Mutating a nanobody against a carboxymuconolactone decarboxylase family protein

The target, a carboxymuconolactone decarboxylase family protein from Euryarchaeota: MAAGKKTVAKKPAAKKASGRGLGKLEKQIGHVPKFFRELTTKEPEMFNLVMRFEKHIWDDGKLSKKTKKLIAIAIAAALRDQHAVRAQLMGAKNVGCTKAEIEEALRVTFLLSGMPAYVYGKAQLDDVMK

The starting nanobody, numbered sequentially along its chain: QVQLQESGGGLVQAGGSLRLSCAASGTDDDVFLMGWYRQAPGKEREFVATIFFFHLIFYADSVKGRFTISRDNAKNTVYLQMNSLKPEDTAVYYCAVLRGGPNIKIYWGQGTQVTVSS

In silico complex, binder last:
Amino acid sequence: MAAGKKTVAKKPAAKKASGRGLGKLEKQIGHVPKFFRELTTKEPEMFNLVMRFEKHIWDDGKLSKKTKKLIAIAIAAALRDQHAVRAQLMGAKNVGCTKAEIEEALRVTFLLSGMPAYVYGKAQLDDVMK
Amino acid sequence: QVQLQESGGGLVQAGGSLRLSCAASGTDDDVFLMGWYRQAPGKEREFVATIFFFHLIFYADSVKGRFTISRDNAKNTVYLQMNSLKPEDTAVYYCAVLRGGPNIKIYWGQGTQVTVSS
């Protein structure tokens, strides 16, 4: 009995159609940076792994979320990556770090990585922490 | 199962304020974005404010400076403080969660009506 059932496992078009859902989700999160937005549809296992690492690392543990964000700011400034600095400053604000706490963390960056690294960390501080 | 319950909507005059809350349950390990979208009559649902990666906050241009999103990690609750409301902010506001897993998609709340009268 050939039920006309599209034994979907045998229809390559069904797999192509499942790829069409990609546009819907990507549009819904169009404000998210392209790399992460595309992972949700093109590499969902990679997306899941990256997100689980993020959660595992940022959650409170022996160090609080605040302490971890202060460490992250110091590292990003030392690397002189302006995009990473801004992202970590915004994250620090979201978990309740104060401007004073961040300035103190950046003094460690100054001591170990020099004035240029410190400047990278400070440059966006007032704008993010208004 | 992810369950989202919005509250705080209502009728307010232009220039006024409202605070929306969304309590999430069933959001164990794989919630990667939380936030707010809205849908005005006859229009497509649009992004308003979201928190991505627990620390990246995004706002639609139309609400920057007027709306503030925040999250209470202990209560697994996201808030939207809406100040300086305008009639064009009138919409149903939906809480949204992007959850991982085999089927990555946005889960939506039932929506709460916000009406801003002139």

All structures and binding effects described here were computed, and none was measured.

1. The first candidate carried I104L in the binder's CDR3, where isoleucine lay against target residues T40, P44 and F47. With I104L, the binder was expected to bind about as tightly as before. Leucine kept all three contacts, and a few others formed nearby. The two side chains are hydrophobic isomers, so this patch probably tolerated either shape. The starting design remained the best so far.

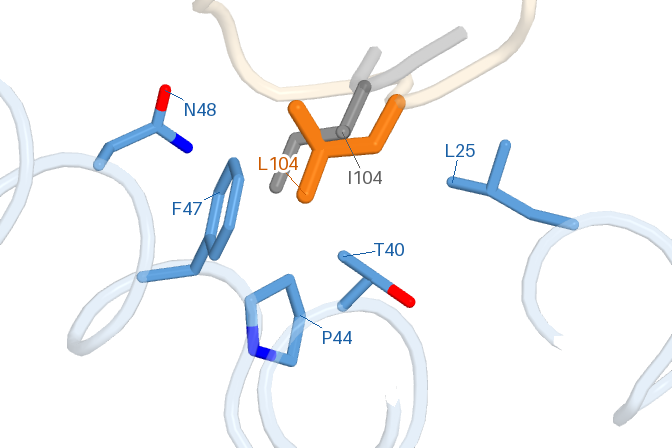
I104L near target T40, P44 and F47, with the old side chain gray, the new one orange and target residues blue. Each close-up shows one of several predicted models, with close polar atoms joined by dashes; the discussion ignores those that don't recur across predictions.

2. H55M changed a CDR2 histidine that hydrogen-bonded to target K69, touched G91 and made a backbone hydrogen bond to N94. When it was introduced, predicted binding improved. Methionine kept the backbone bond and settled against target K65 and V95. Binder F54 gained contacts with target E54 and W58, although binder D30 lost its salt bridge to R52 and contacts with target F36 disappeared. A flexible, nonpolar side chain may have let the loop seat better. This became the best design so far.

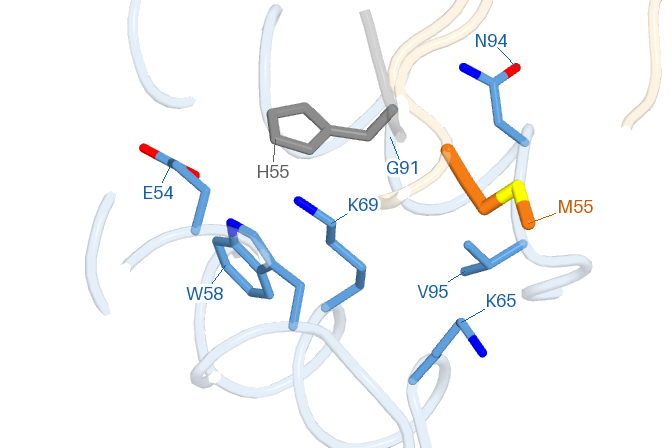
H55M with target K65, K69, G91, N94 and V95.

3. F54L altered the neighboring CDR2 residue, whose ring now rested on target M51, E54 and W58. My read on the prediction for F54L was a probable loss in affinity. Leucine only grazed target N94, and the binder shifted position. Being hydrophobic was apparently not enough here, perhaps because the site suited a broad, flat ring. F54 was kept.

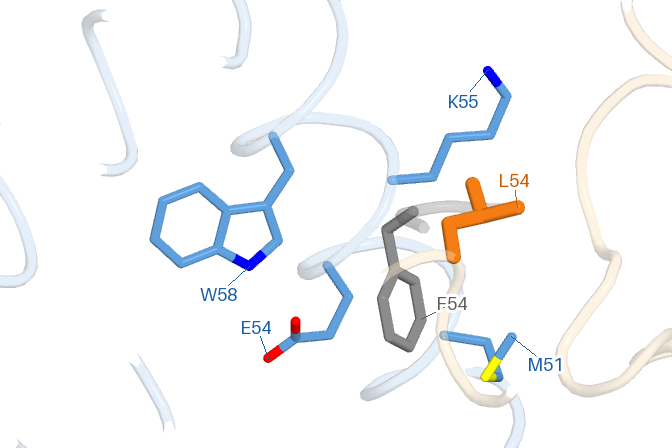
F54L with target M51, E54, K55 and W58.

4. G100A added a methyl group to a CDR3 glycine that only brushed target N48. Its predicted effect on affinity was severely detrimental, and the candidate was dropped. No reliable binding arrangement emerged. So slight a contact does not explain this, but glycine permits backbone angles that alanine disfavors, and the loop may have needed them.

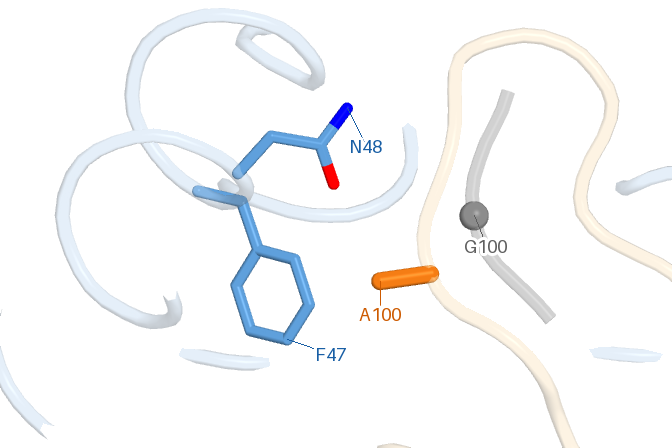
G100A beside target F47 and N48.

5. I106T replaced a CDR3 isoleucine that leaned on target L25 and Q28. In the model, it rendered the binder far less sticky, and the complex could not be placed with confidence. Threonine is branched like isoleucine but smaller and polar, so it probably covered L25 poorly. I106 stayed.

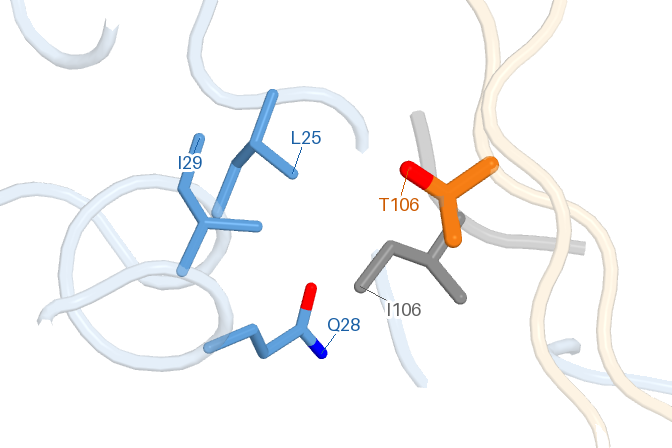
I106T, overlaid on the earlier design's pose, with target L25, Q28 and I29.

6. F32M changed the CDR1 phenylalanine that spanned target F47, N48 and M51. The modelled complex bearing F32M was likely much looser than with the best design so far. Methionine reached only M51, the binder moved, and its M55 lost touch with target V95. A thin, flexible chain seemingly could not replace the ring's broad surface, so F32 was retained.

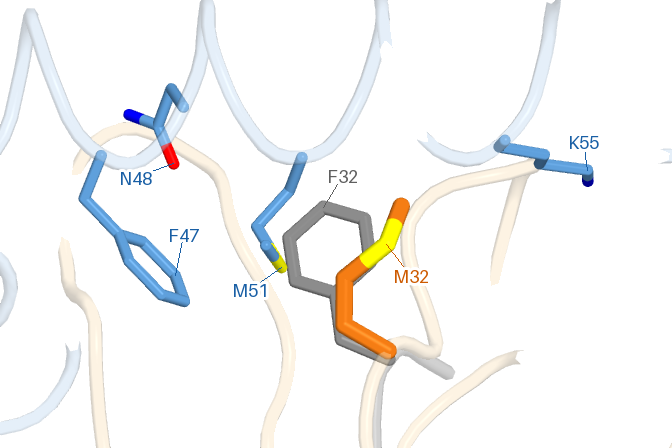
F32M with target F47, N48 and M51.

7. N103L was made at a CDR3 position with no lasting target contact. With this mutation, the binder was expected to bind about as tightly. Leucine found no steady partner either, and a hydrophobic side chain presumably earns little unless it is buried. The mutation was not carried forward.

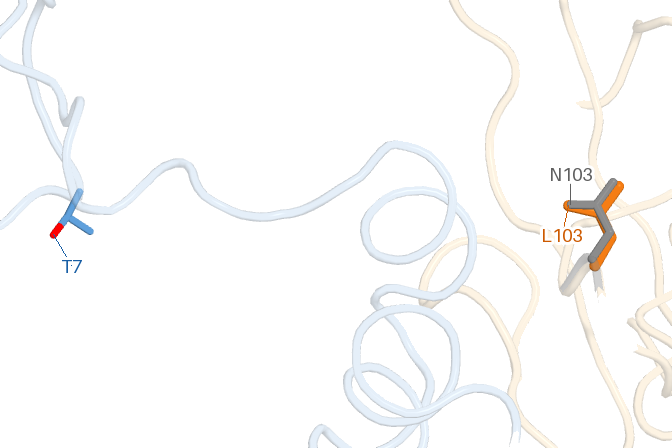
N103L with target T7.

8. F54Y added a hydroxyl to the binder ring lying on target M51, E54 and W58. Once it was introduced, computed binding weakened. The binder shifted, and tyrosine instead hydrogen-bonded to target D59 and touched K65. Binder D30 regained its salt bridge, but that did not compensate. Taken with F54L, this suggested that the original site wanted a ring without a polar tip. F54 again stayed.

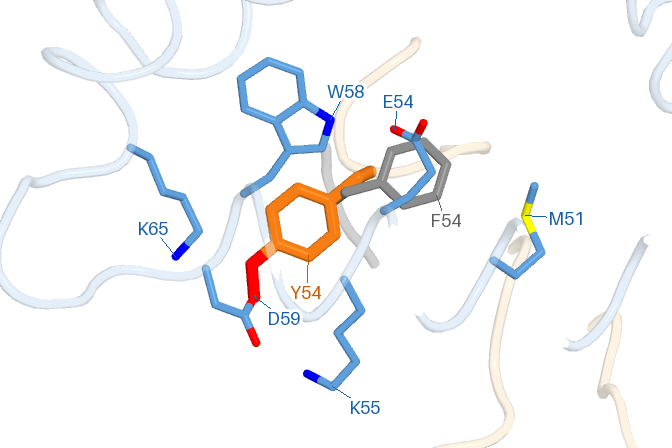
F54Y with target M51, E54, W58, D59 and K65.

9. F53E put a negative charge in CDR2, where phenylalanine touched target M51 and K55. I read the prediction for F53E as a probable gain in affinity. Glutamate gave up M51 but lay along K55 and formed a salt bridge with it. A ring can rest on a lysine's hydrocarbon stem, whereas glutamate can also pair with its charged tip, which likely explained the gain. This candidate, carrying H55M and F53E, became the best design so far.

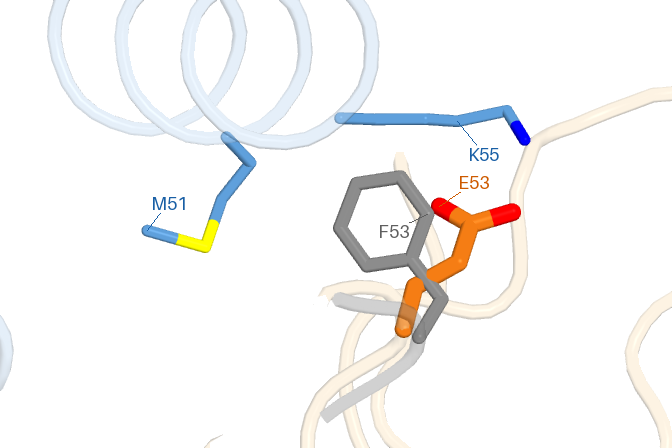
F53E with target M51 and K55.

10. F52Y modified a CDR2 ring that sat against target V32 and M51. The computed effect on affinity was strongly detrimental. Tyrosine held on to V32 but lost M51. Both partners are nonpolar, so the hydroxyl may have been crowded or buried without a hydrogen bond. F52 was kept.

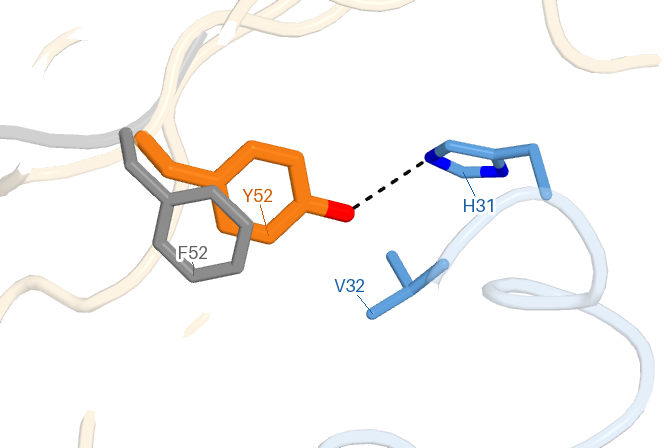
F52Y near target H31 and V32, with the old binder overlaid on the new pose.

11. G101T replaced a CDR3 glycine whose backbone hydrogen-bonded to target N48. The mutation was predicted to make the binder much less sticky. Threonine merely skimmed N48 and R52, the hydrogen bond vanished, and binder E53 lost its salt bridge to target K55. A branched side chain probably disturbed the backbone's close approach, with effects reaching CDR2. The glycine stayed.

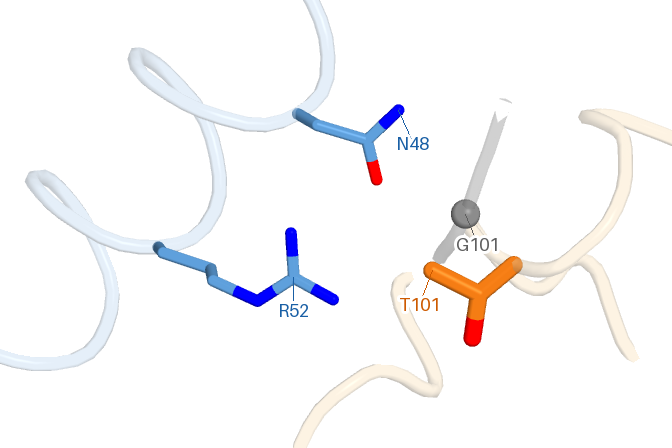
G101T with target N48 and R52.

12. I57Y enlarged a CDR2 residue that rested on target N94. The resulting complex was predicted to be far looser than with the best design so far. Yet tyrosine kept N94, touched target M90 and hydrogen-bonded to its backbone. These contacts do not explain the loss, and they show that extra interactions need not improve a design. The candidate was set aside.

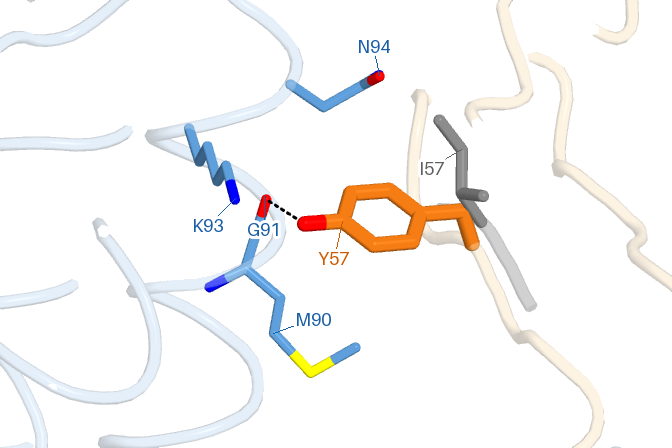
I57Y with target M90, G91, K93 and N94.

13. I106P returned to the binder isoleucine on target L25 and Q28. With proline there, the binder was expected to bind far less tightly, and no dependable docking was found. Proline restricts the backbone and, like threonine, lacks isoleucine's nonpolar reach, which may have been their shared problem. I106 was retained.

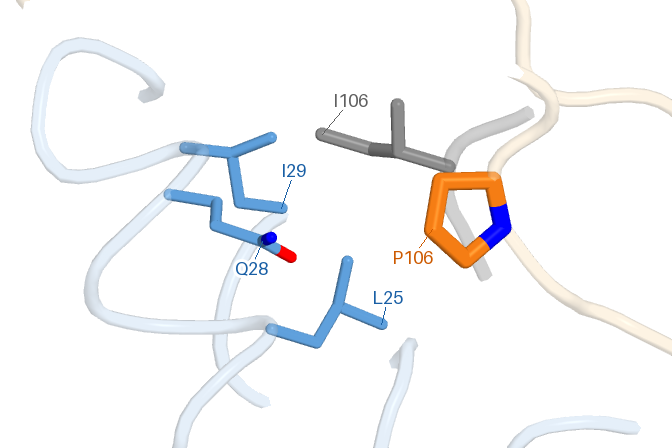
I106P, overlaid on the earlier design's pose, with target L25, Q28 and I29.

14. I57V trimmed one carbon from the binder side chain touching target N94. When it was introduced, modelled binding weakened, though less than with tyrosine. Valine hardly reached N94. With both a smaller and a larger residue faring worse, isoleucine seemed well sized for this spot, and it stayed.

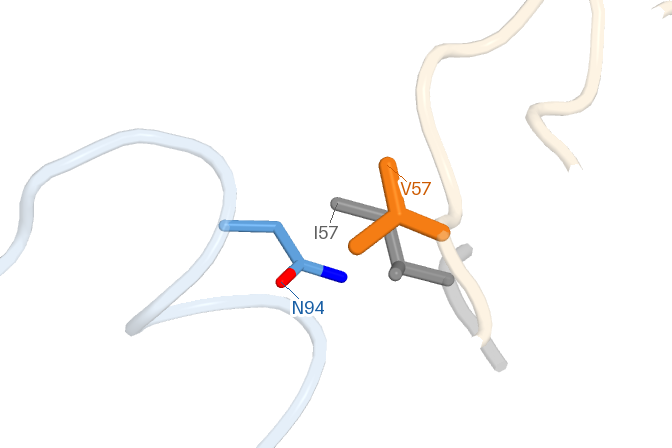
I57V beside target N94.

15. I104N placed an amide at the CDR3 position that by now contacted target L25, T40 and F47. My reading of the prediction was a probable large loss in affinity. The model gave no trustworthy complex. Asparagine is not much smaller than the leucine tolerated earlier, so polarity against a largely hydrophobic patch was the likelier cause. I104 was kept.

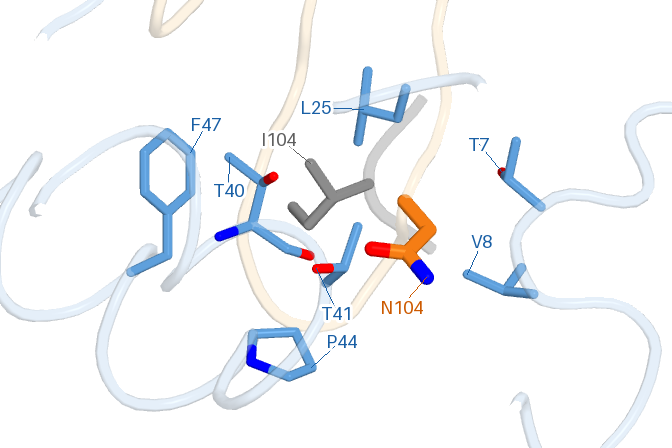
I104N, overlaid on the earlier design's pose, with target L25, T40, P44 and F47.

16. L98Y changed a CDR3 leucine nestled against target I29 and F47. The predicted effect on affinity was very detrimental, and the binder's placement became uncertain. Tyrosine is longer, more rigid and polar at its tip, and may not have fitted between these nonpolar residues. L98 remained.

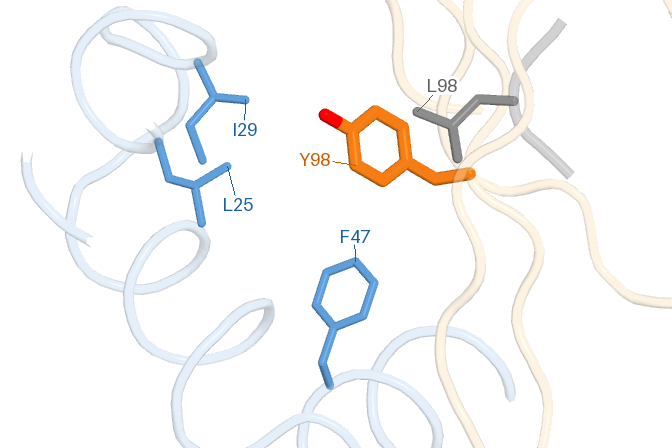
L98Y with target L25, I29 and F47.

17. D30K reversed the charge of a CDR1 aspartate that now only grazed target R52. By the computation, it left the binder far less sticky. Lysine made no steady contact, the binder shifted, E53 lost its salt bridge, and M55 lost target N94 and V95. Repulsion from the target's positive R52 and K55 may have displaced the binder. D30 was kept.

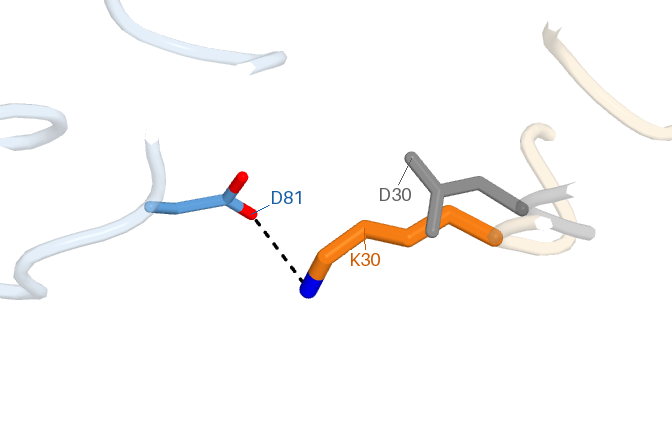
D30K with target D81, the old binder overlaid on the new pose.

18. F32P replaced the CDR1 ring that now covered target F47, N48, M51 and R52. The predicted complex was likely much looser than with the best design so far, and no convincing arrangement was found. Like methionine, proline lacked the broad aromatic face this site seemed to need, and it may also have bent the loop. F32 stayed.

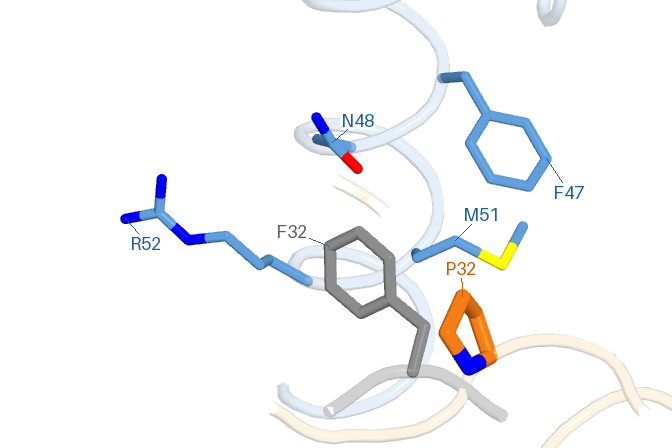
F32P with target F47, N48, M51 and R52.

The best design overall carried H55M and F53E. It was predicted to bind far better than the starting nanobody, with a confidently modelled interface.

Its sequence: QVQLQESGGGLVQAGGSLRLSCAASGTDDDVFLMGWYRQAPGKEREFVATIFEFMLIFYADSVKGRFTISRDNAKNTVYLQMNSLKPEDTAVYYCAVLRGGPNIKIYWGQGTQVTVSS

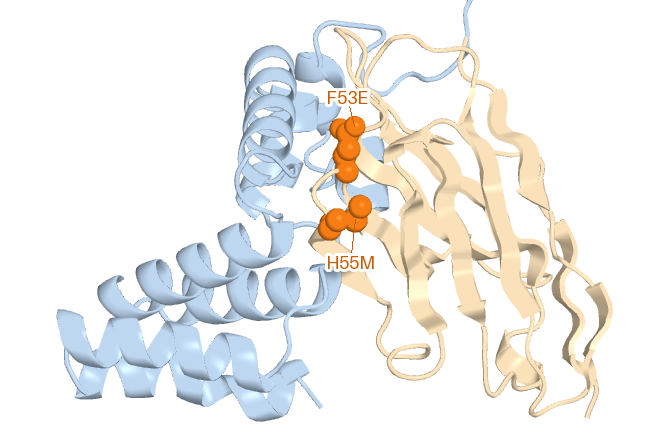
The whole final complex, with the target pale blue, the binder pale orange and the side chains that differ from the start as orange spheres.

For this target, the predictions favored nonpolar side chains of well-matched size. Binder F32, F52 and F54 surrounded target M51, and each did best as phenylalanine. In CDR3, L98, I104 and I106 covered the helical patch of target L25, I29 and F47 with aliphatic chains, and leucine also served at 104. Methionine at binder position 55 and isoleucine at 57 suited the region around target N94. The favored charge was glutamate at 53, paired with target K55, and glycine was preferred at 100 and 101, beside target N48. Binder Y37, F47, T50 and F58 also contacted target Q28, H31 or P33, but were never varied.

The predictions argued against polar groups on the hydrophobic patches, tyrosine at binder positions 52, 54, 57 or 98, shortening I57, proline at 32 or 106, and a positive charge at 30.